Designing a minibinder against a CheW-like protein

This site on the CheW-like domain-containing protein from Thermodesulfobacterium mixes aromatic and aliphatic side chains with glutamates and exposed backbone. A binder has to cover nonpolar surface without stranding polar groups away from water. The design here is a 63-residue minibinder that meets the site with two helices.

Target sequence: MKRIGSLQNFITVLPSNEKFLVLIDYPQLIDLEKLLKVKLGVTHEKKKRPAILWKEAEESKEFFYLVFLTASKKTSVSVDLDFCPNKNSLCKKFWFYRNSYVFQTLDQKLLAVKIKDVALISKIIYCGFCEDLDHLNKMNFIEI

Starting binder: NRLDREFDRLRIKIEKLKEEKRAVEAQEPSPETEKELKRLKKKIRKLVDKAADVFDKIQEANQ

Co-folded model of the target and the binder:
Amino acid sequence: MKRIGSLQNFITVLPSNEKFLVLIDYPQLIDLEKLLKVKLGVTHEKKKRPAILWKEAEESKEFFYLVFLTASKKTSVSVDLDFCPNKNSLCKKFWFYRNSYVFQTLDQKLLAVKIKDVALISKIIYCGFCEDLDHLNKMNFIEI
Amino acid sequence: NRLDREFDRLRIKIEKLKEEKRAVEAQEPSPETEKELKRLKKKIRKLVDKAADVFDKIQEANQ
């Protein structure tokens, strides 16, 4: 068993198939940009990006889903953050109610990721549970 | 230390409730099971929020 208090131990506590609003911190954004070969708008070391995170158990393994959010309303799937009441005071200090849409890459793909290795989730801030986001389950996930 | 013990207490409670929730999910759907699932979901969420606060404090102490 990994040490108590690690990010991995917290993630194992989460209920399966329920969605959470998180903030992805700068170090994690840089790692994800490299793995996914995309730009996530990281302009400085304090940059954070909102996302929807959930996990699913499949056989004896857990898989993690991460859907990136943005304020841009172009041709993206909507996410109503009124369904994500924020309980964390740190998240309340950051602007995120303006990110109502799934982030779209330059080649017009919706940025939704399936993560097979929890070690790739290194730095997030948990904000709170979300309701009524089951439409995200049907997205085309990029596996990493 | 105290934060680690508190987090572990919360983790054990949450896992117990997740087992209860799975057991109710295996039953035939009814108004009674739907009410119980909502109750369990609410309890789990409260404990997860509390565990997240403890985790944040642990992370701050490790910096």

All structures and effects on binding are computed by a structure prediction model, and none is measured. Each variant alters the running best, initially the starting binder, and its changes carry forward only if it ranks better.

1. What do E15L and D53E do, given that binder Glu15 has no steady target contact and binder Asp53 only grazes target Asn88? Result: Predicted binding is greatly reduced, and the binder cannot be placed with confidence. Such sparse original contacts do not explain the loss.

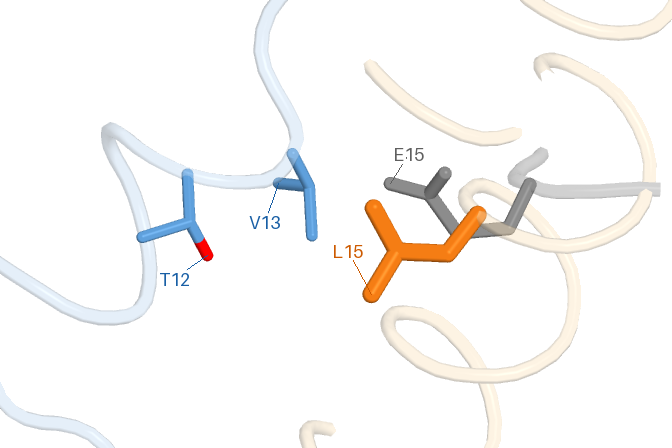
E15L near target Thr12 and Val13, with the old side chain gray, the new one orange and target residues blue. Throughout, dashed lines are the polar contacts of just the one model drawn; the discussion ignores those that don't recur across predictions.

2. How do D4E, R45Y and F55W fare? Binder Asp4 rests on target Ile4, binder Arg45 forms salt bridges with target Glu18 and Glu131 while touching Phe129, and binder Phe55 covers target Gly5, Ser6, Leu7 and Phe10. Result: The variant ranks far worse. In a shifted pose, Glu4 meets target Leu7, and Trp55 lies along target Leu7 to Phe10. Tyr45 retains target Phe129 and hydrogen-bonds to Glu18, but its lack of charge may contribute to the loss.

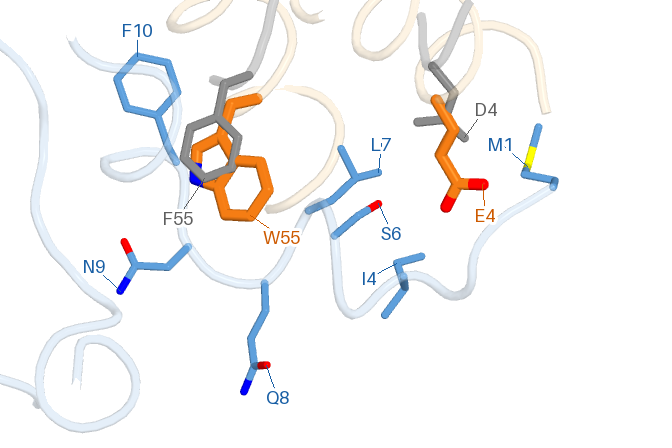
F55W and D4E beside target Ile4 and Ser6 to Phe10.

3. What follows from K18F, I44E and A52F? Binder Lys18 hydrogen-bonds to the target backbone from Thr12 to Leu14, near target Lys55. Binder Ile44 touches target Pro15, and binder Ala52 sits against target Phe10 and Tyr126. Result: The changes are predicted to diminish binding sharply, leaving no reliable pose. Lost hydrogen bonds, charge against proline and crowding are all plausible causes.

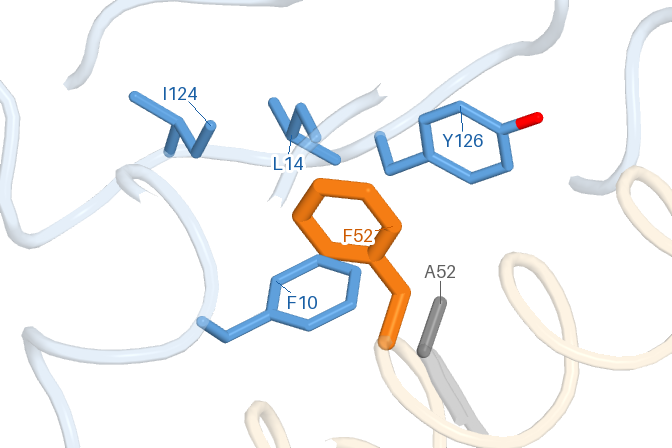
A52F among target Phe10, Leu14, Ile124 and Tyr126.

4. What about F7D and D56G, where binder Phe7 contacts target Asn9, Phe10 and Val13, and binder Asp56 hydrogen-bonds to target Asn88? Result: Predicted binding is about unchanged, so neither is kept. Both new residues make only glancing contact. The binder shifts and its Arg11 reaches target Asn9, which may compensate.

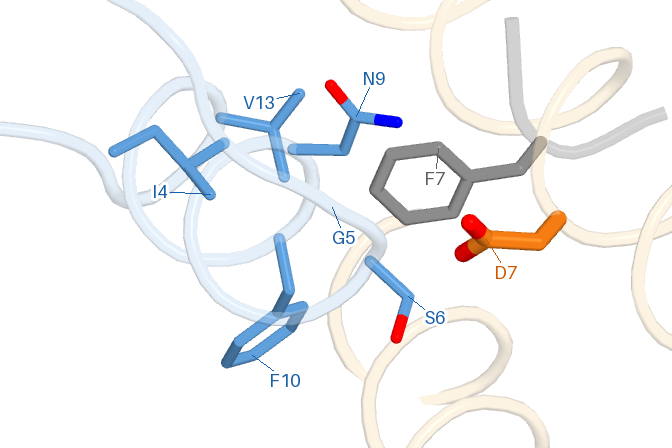
F7D near target Ser6, Asn9, Phe10 and Val13.

5. What is the effect of R45L and D49W? Binder Arg45 pairs with target Glu18 and Glu131, and binder Asp49 hydrogen-bonds to target Tyr126. Result: This variant ranks far worse, with no dependable placement. Leucine cannot form the salt bridges, and tryptophan may be too bulky here.

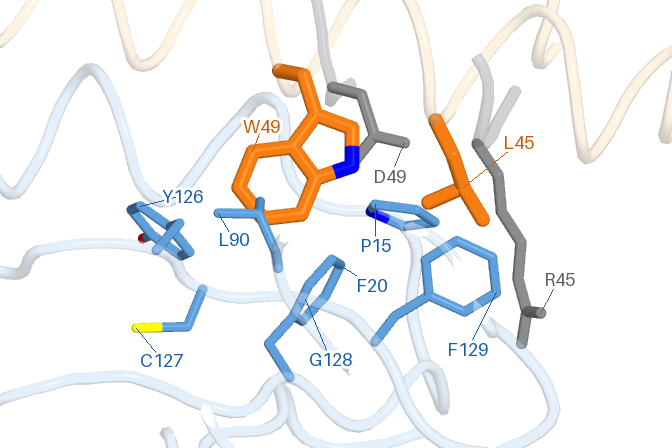
D49W and R45L near target Phe20, Tyr126 and Phe129.

6. How does the design respond to V48A and D49E, where binder Val48 leans on target Phe129 and binder Asp49 bonds to target Tyr126? Result: Predicted binding is much reduced, and the pose is uncertain. Alanine may leave a gap, while glutamate may push its charge toward aromatic surface.

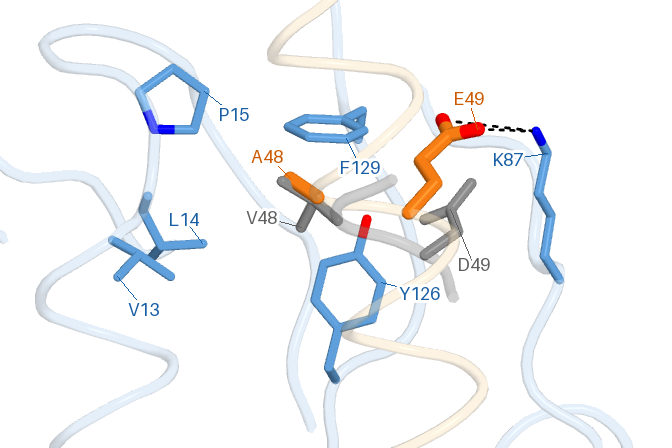
V48A and D49E beside target Pro15, Tyr126 and Phe129.

7. What do I44V, R45Y and V48T bring? The old residues touch, respectively, target Pro15, the two target glutamates with Phe129, and target Phe129. Result: The variant ranks far worse, and no clear binding mode emerges. Losing both charge and nonpolar surface along one stretch of helix probably undermines it.

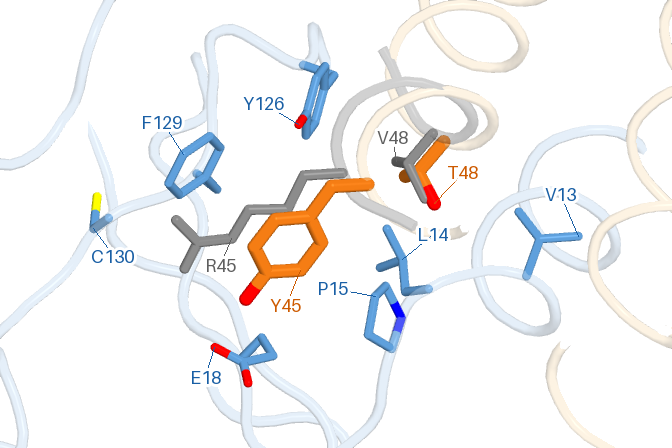
R45Y and V48T near target Pro15, Glu18 and Phe129.

8. What happens with D49L and F55H? Binder Asp49 bonds to target Tyr126, and binder Phe55 covers target Gly5 to Leu7 and Phe10. Result: Predicted binding is improved, and this becomes the running best. Leu49 nestles against target Phe20 and Phe129. His55 hydrogen-bonds to the backbone of target Gly5 and Ser6 and touches Phe10 and Tyr126. Binder Asp56 and Gln59 gain bonds to the target backbone, although binder Ile44 leaves target Pro15. Leucine plausibly suits the aromatic patch better than a carboxylate, but the two changes share the credit.

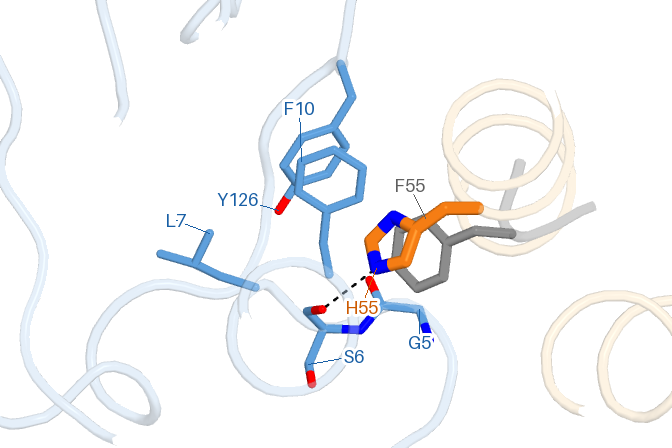
F55H beside target Gly5, Ser6, Leu7, Phe10 and Tyr126.

9. How do D8Y, E15H and R45Y compare with the running best? Binder Asp8 has no steady partner, binder Glu15 brushes target Thr12, and binder Arg45 still bridges the target glutamates. Result: They are predicted to diminish binding greatly, with no trustworthy pose. The missing salt bridges are the likeliest cause, though position 15 also changed in variant 1.

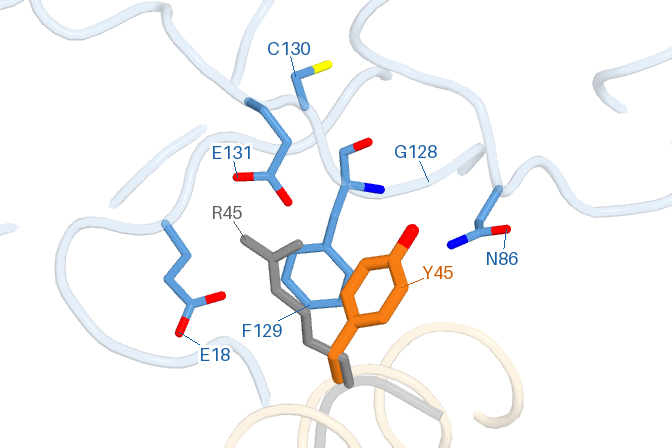
R45Y, overlaid on the earlier pose, near target Glu18, Phe129 and Glu131.

10. What comes of L49N, A52Q and D56F? Binder Leu49 touches target Phe20 and Phe129, and binder Ala52 meets target Phe10 and Phe20. Binder Asp56 hydrogen-bonds to target Asn88 and the Tyr126 backbone, alongside Leu90 and Ile125. Result: The variant ranks worse. The pose moves, with Gln52 bonding to the backbone of target Tyr126 and Cys127, Phe56 touching target Leu90, and Asn49 scarcely reaching target Phe129. The new bonds apparently fail to repay the contacts lost.

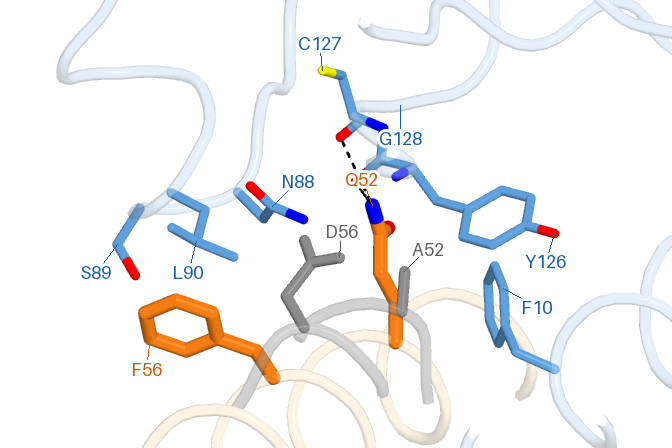
A52Q and D56F among target Phe10, Asn88, Leu90, Tyr126 and Cys127.

11. What do R11A and L49M do, where binder Arg11 lies against target Val13 and binder Leu49 against target Phe20 and Phe129? Result: Predicted binding is essentially unchanged, and the running best stands. Ala11 nearly loses target Val13, while Met49 keeps both target rings and adds Gly128. Another flexible nonpolar side chain seems acceptable at position 49.

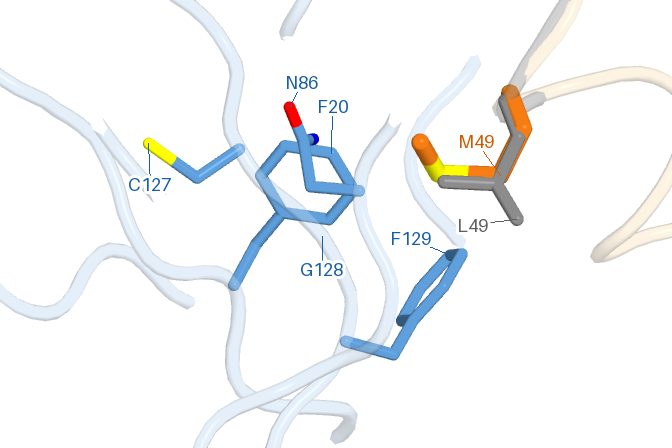
L49M beside target Phe20, Gly128 and Phe129.

12. How do F7R and V48A fare, with binder Phe7 touching target Asn9 and binder Val48 touching target Phe10 and Phe129? Result: The variant ranks far worse and cannot be reliably positioned. As in variant 6, alanine may underfill the space by the rings, though the added arginine could also matter.

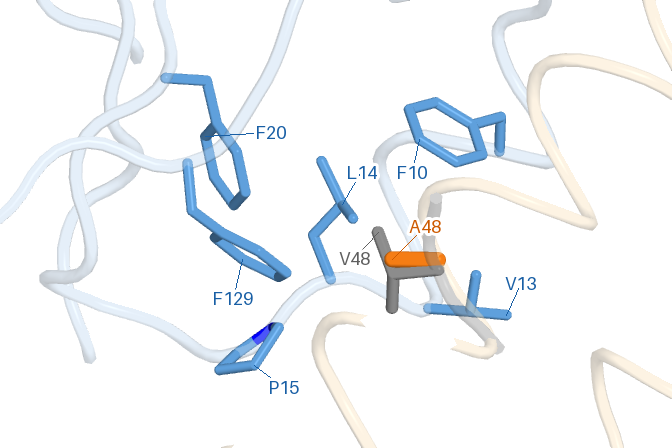
V48A among target Phe10, Val13, Phe20 and Phe129.

13. What is the effect of A51V and D56Q? Binder Ala51 has no steady contact, while binder Asp56 bonds to target Asn88 and the Tyr126 backbone. Result: The pair is predicted to boost binding and joins the running best. Val51 reaches target Val13, and Gln56 rests on target Leu90 without the old hydrogen bonds. Added nonpolar contact, removal of a partly buried charge, or both may help.

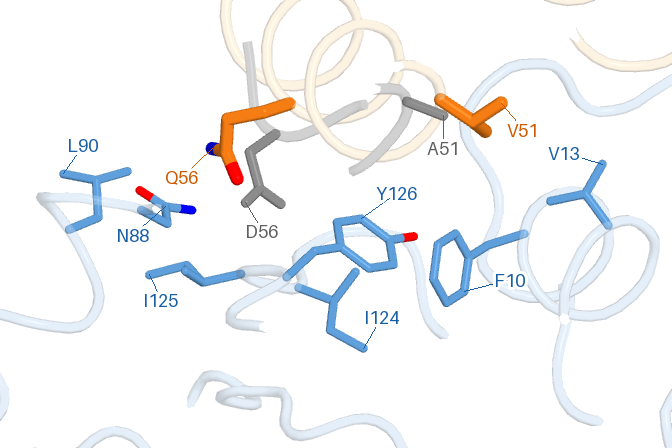
D56Q and A51V near target Val13, Asn88, Leu90 and Tyr126.

14. What follows from D4R and R45Y, where binder Asp4 touches target Ile4 and binder Arg45 engages target Glu18, Glu131 and Phe129? Result: Predicted binding is sharply reduced, with no convincing pose. The recurring losses suggest that Arg45 matters, although it is not changed alone.

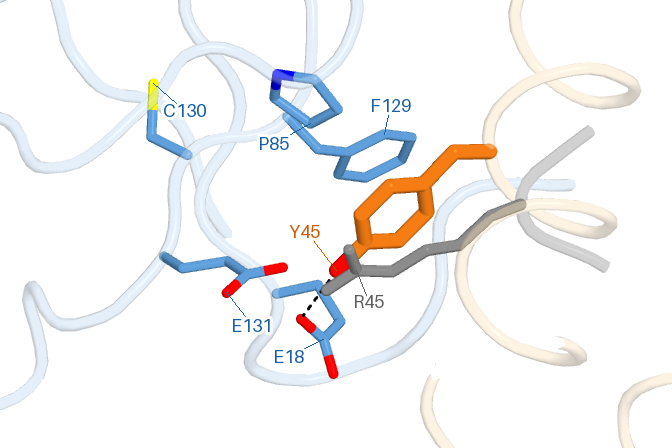
R45Y beside target Glu18, Phe129 and Glu131.

15. What do D4F, F7Y and H55F bring? Binder Asp4 touches target Ile4, binder Phe7 touches target Asn9, and binder His55 now lies on target Gly5, Asn9, Phe10 and Tyr126 without hydrogen bonds. Result: The variant ranks better and becomes the running best. All three new rings contact target Ile4 while retaining those partners. They probably act together to shield this nonpolar side chain from water.

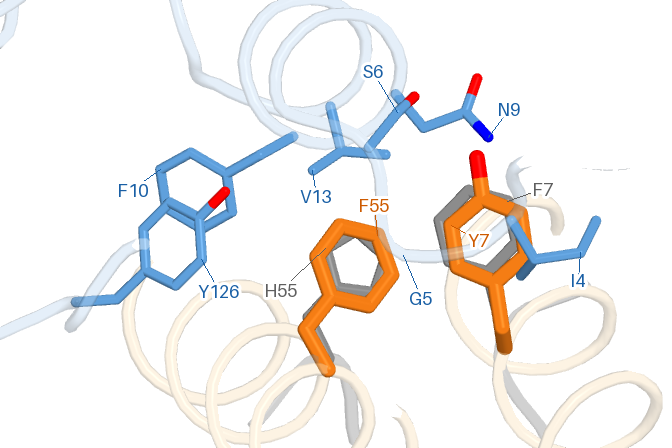
H55F and F7Y near target Ile4, Gly5, Asn9, Phe10 and Tyr126.

16. What happens with Q56I and Q59L? Binder Gln56 now only skims target Asn88, Leu90, Ile124 and Ile125, while binder Gln59 touches target Lys123 and hydrogen-bonds to the Ile124 backbone. Result: Predicted binding is greatly reduced, and the placement is uncertain. Leucine's side chain cannot make that hydrogen bond, which may explain part of the loss.

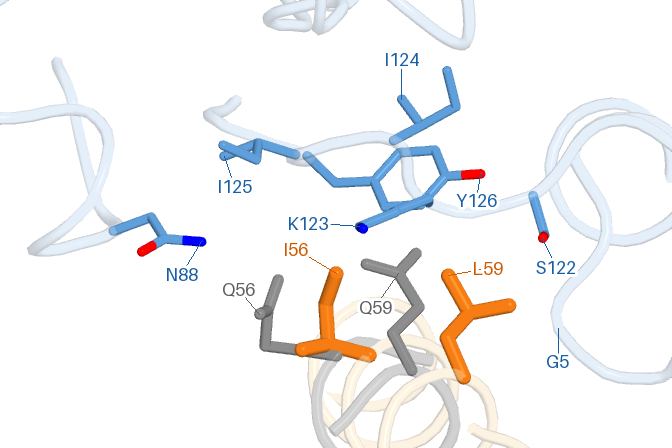
Q59L and Q56I, overlaid on the earlier pose, near target Asn88, Lys123 and Ile124.

The best design overall is variant 15, which ranks far better than the start and has a confidently predicted interface. It carries D4F, F7Y, D49L, A51V and D56Q, with Phe55 restored.

Final binder: NRLFREYDRLRIKIEKLKEEKRAVEAQEPSPETEKELKRLKKKIRKLVLKVADVFQKIQEANQ

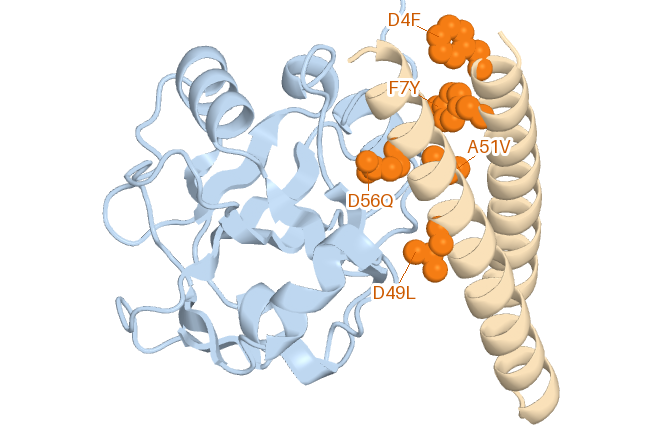
The final complex, with the target pale blue, the binder pale orange and side chains that differ from the start as orange spheres.

The predictions favor a nonpolar core with polar anchors, though every variant combines changes and individual roles remain inferences. Aromatic rings at binder positions 4, 7 and 55 gather around target Ile4, with the ring at 55 also covering target Phe10 and Tyr126. Valine at 48 and leucine or methionine at 49 suit the patch around target Phe129. Valine at 51 meets target Val13, and a small residue at 52 fits against target Tyr126.

Around that core, the predictions favor keeping binder Arg45 for target Glu18 and Glu131, and binder Lys18 and Gln59 for the target backbone, while position 56 need not be acidic. They argue against removing those anchors, shrinking or adding polarity to binder Val48, enlarging binder Ala52, or placing a polar or very bulky side chain at position 49.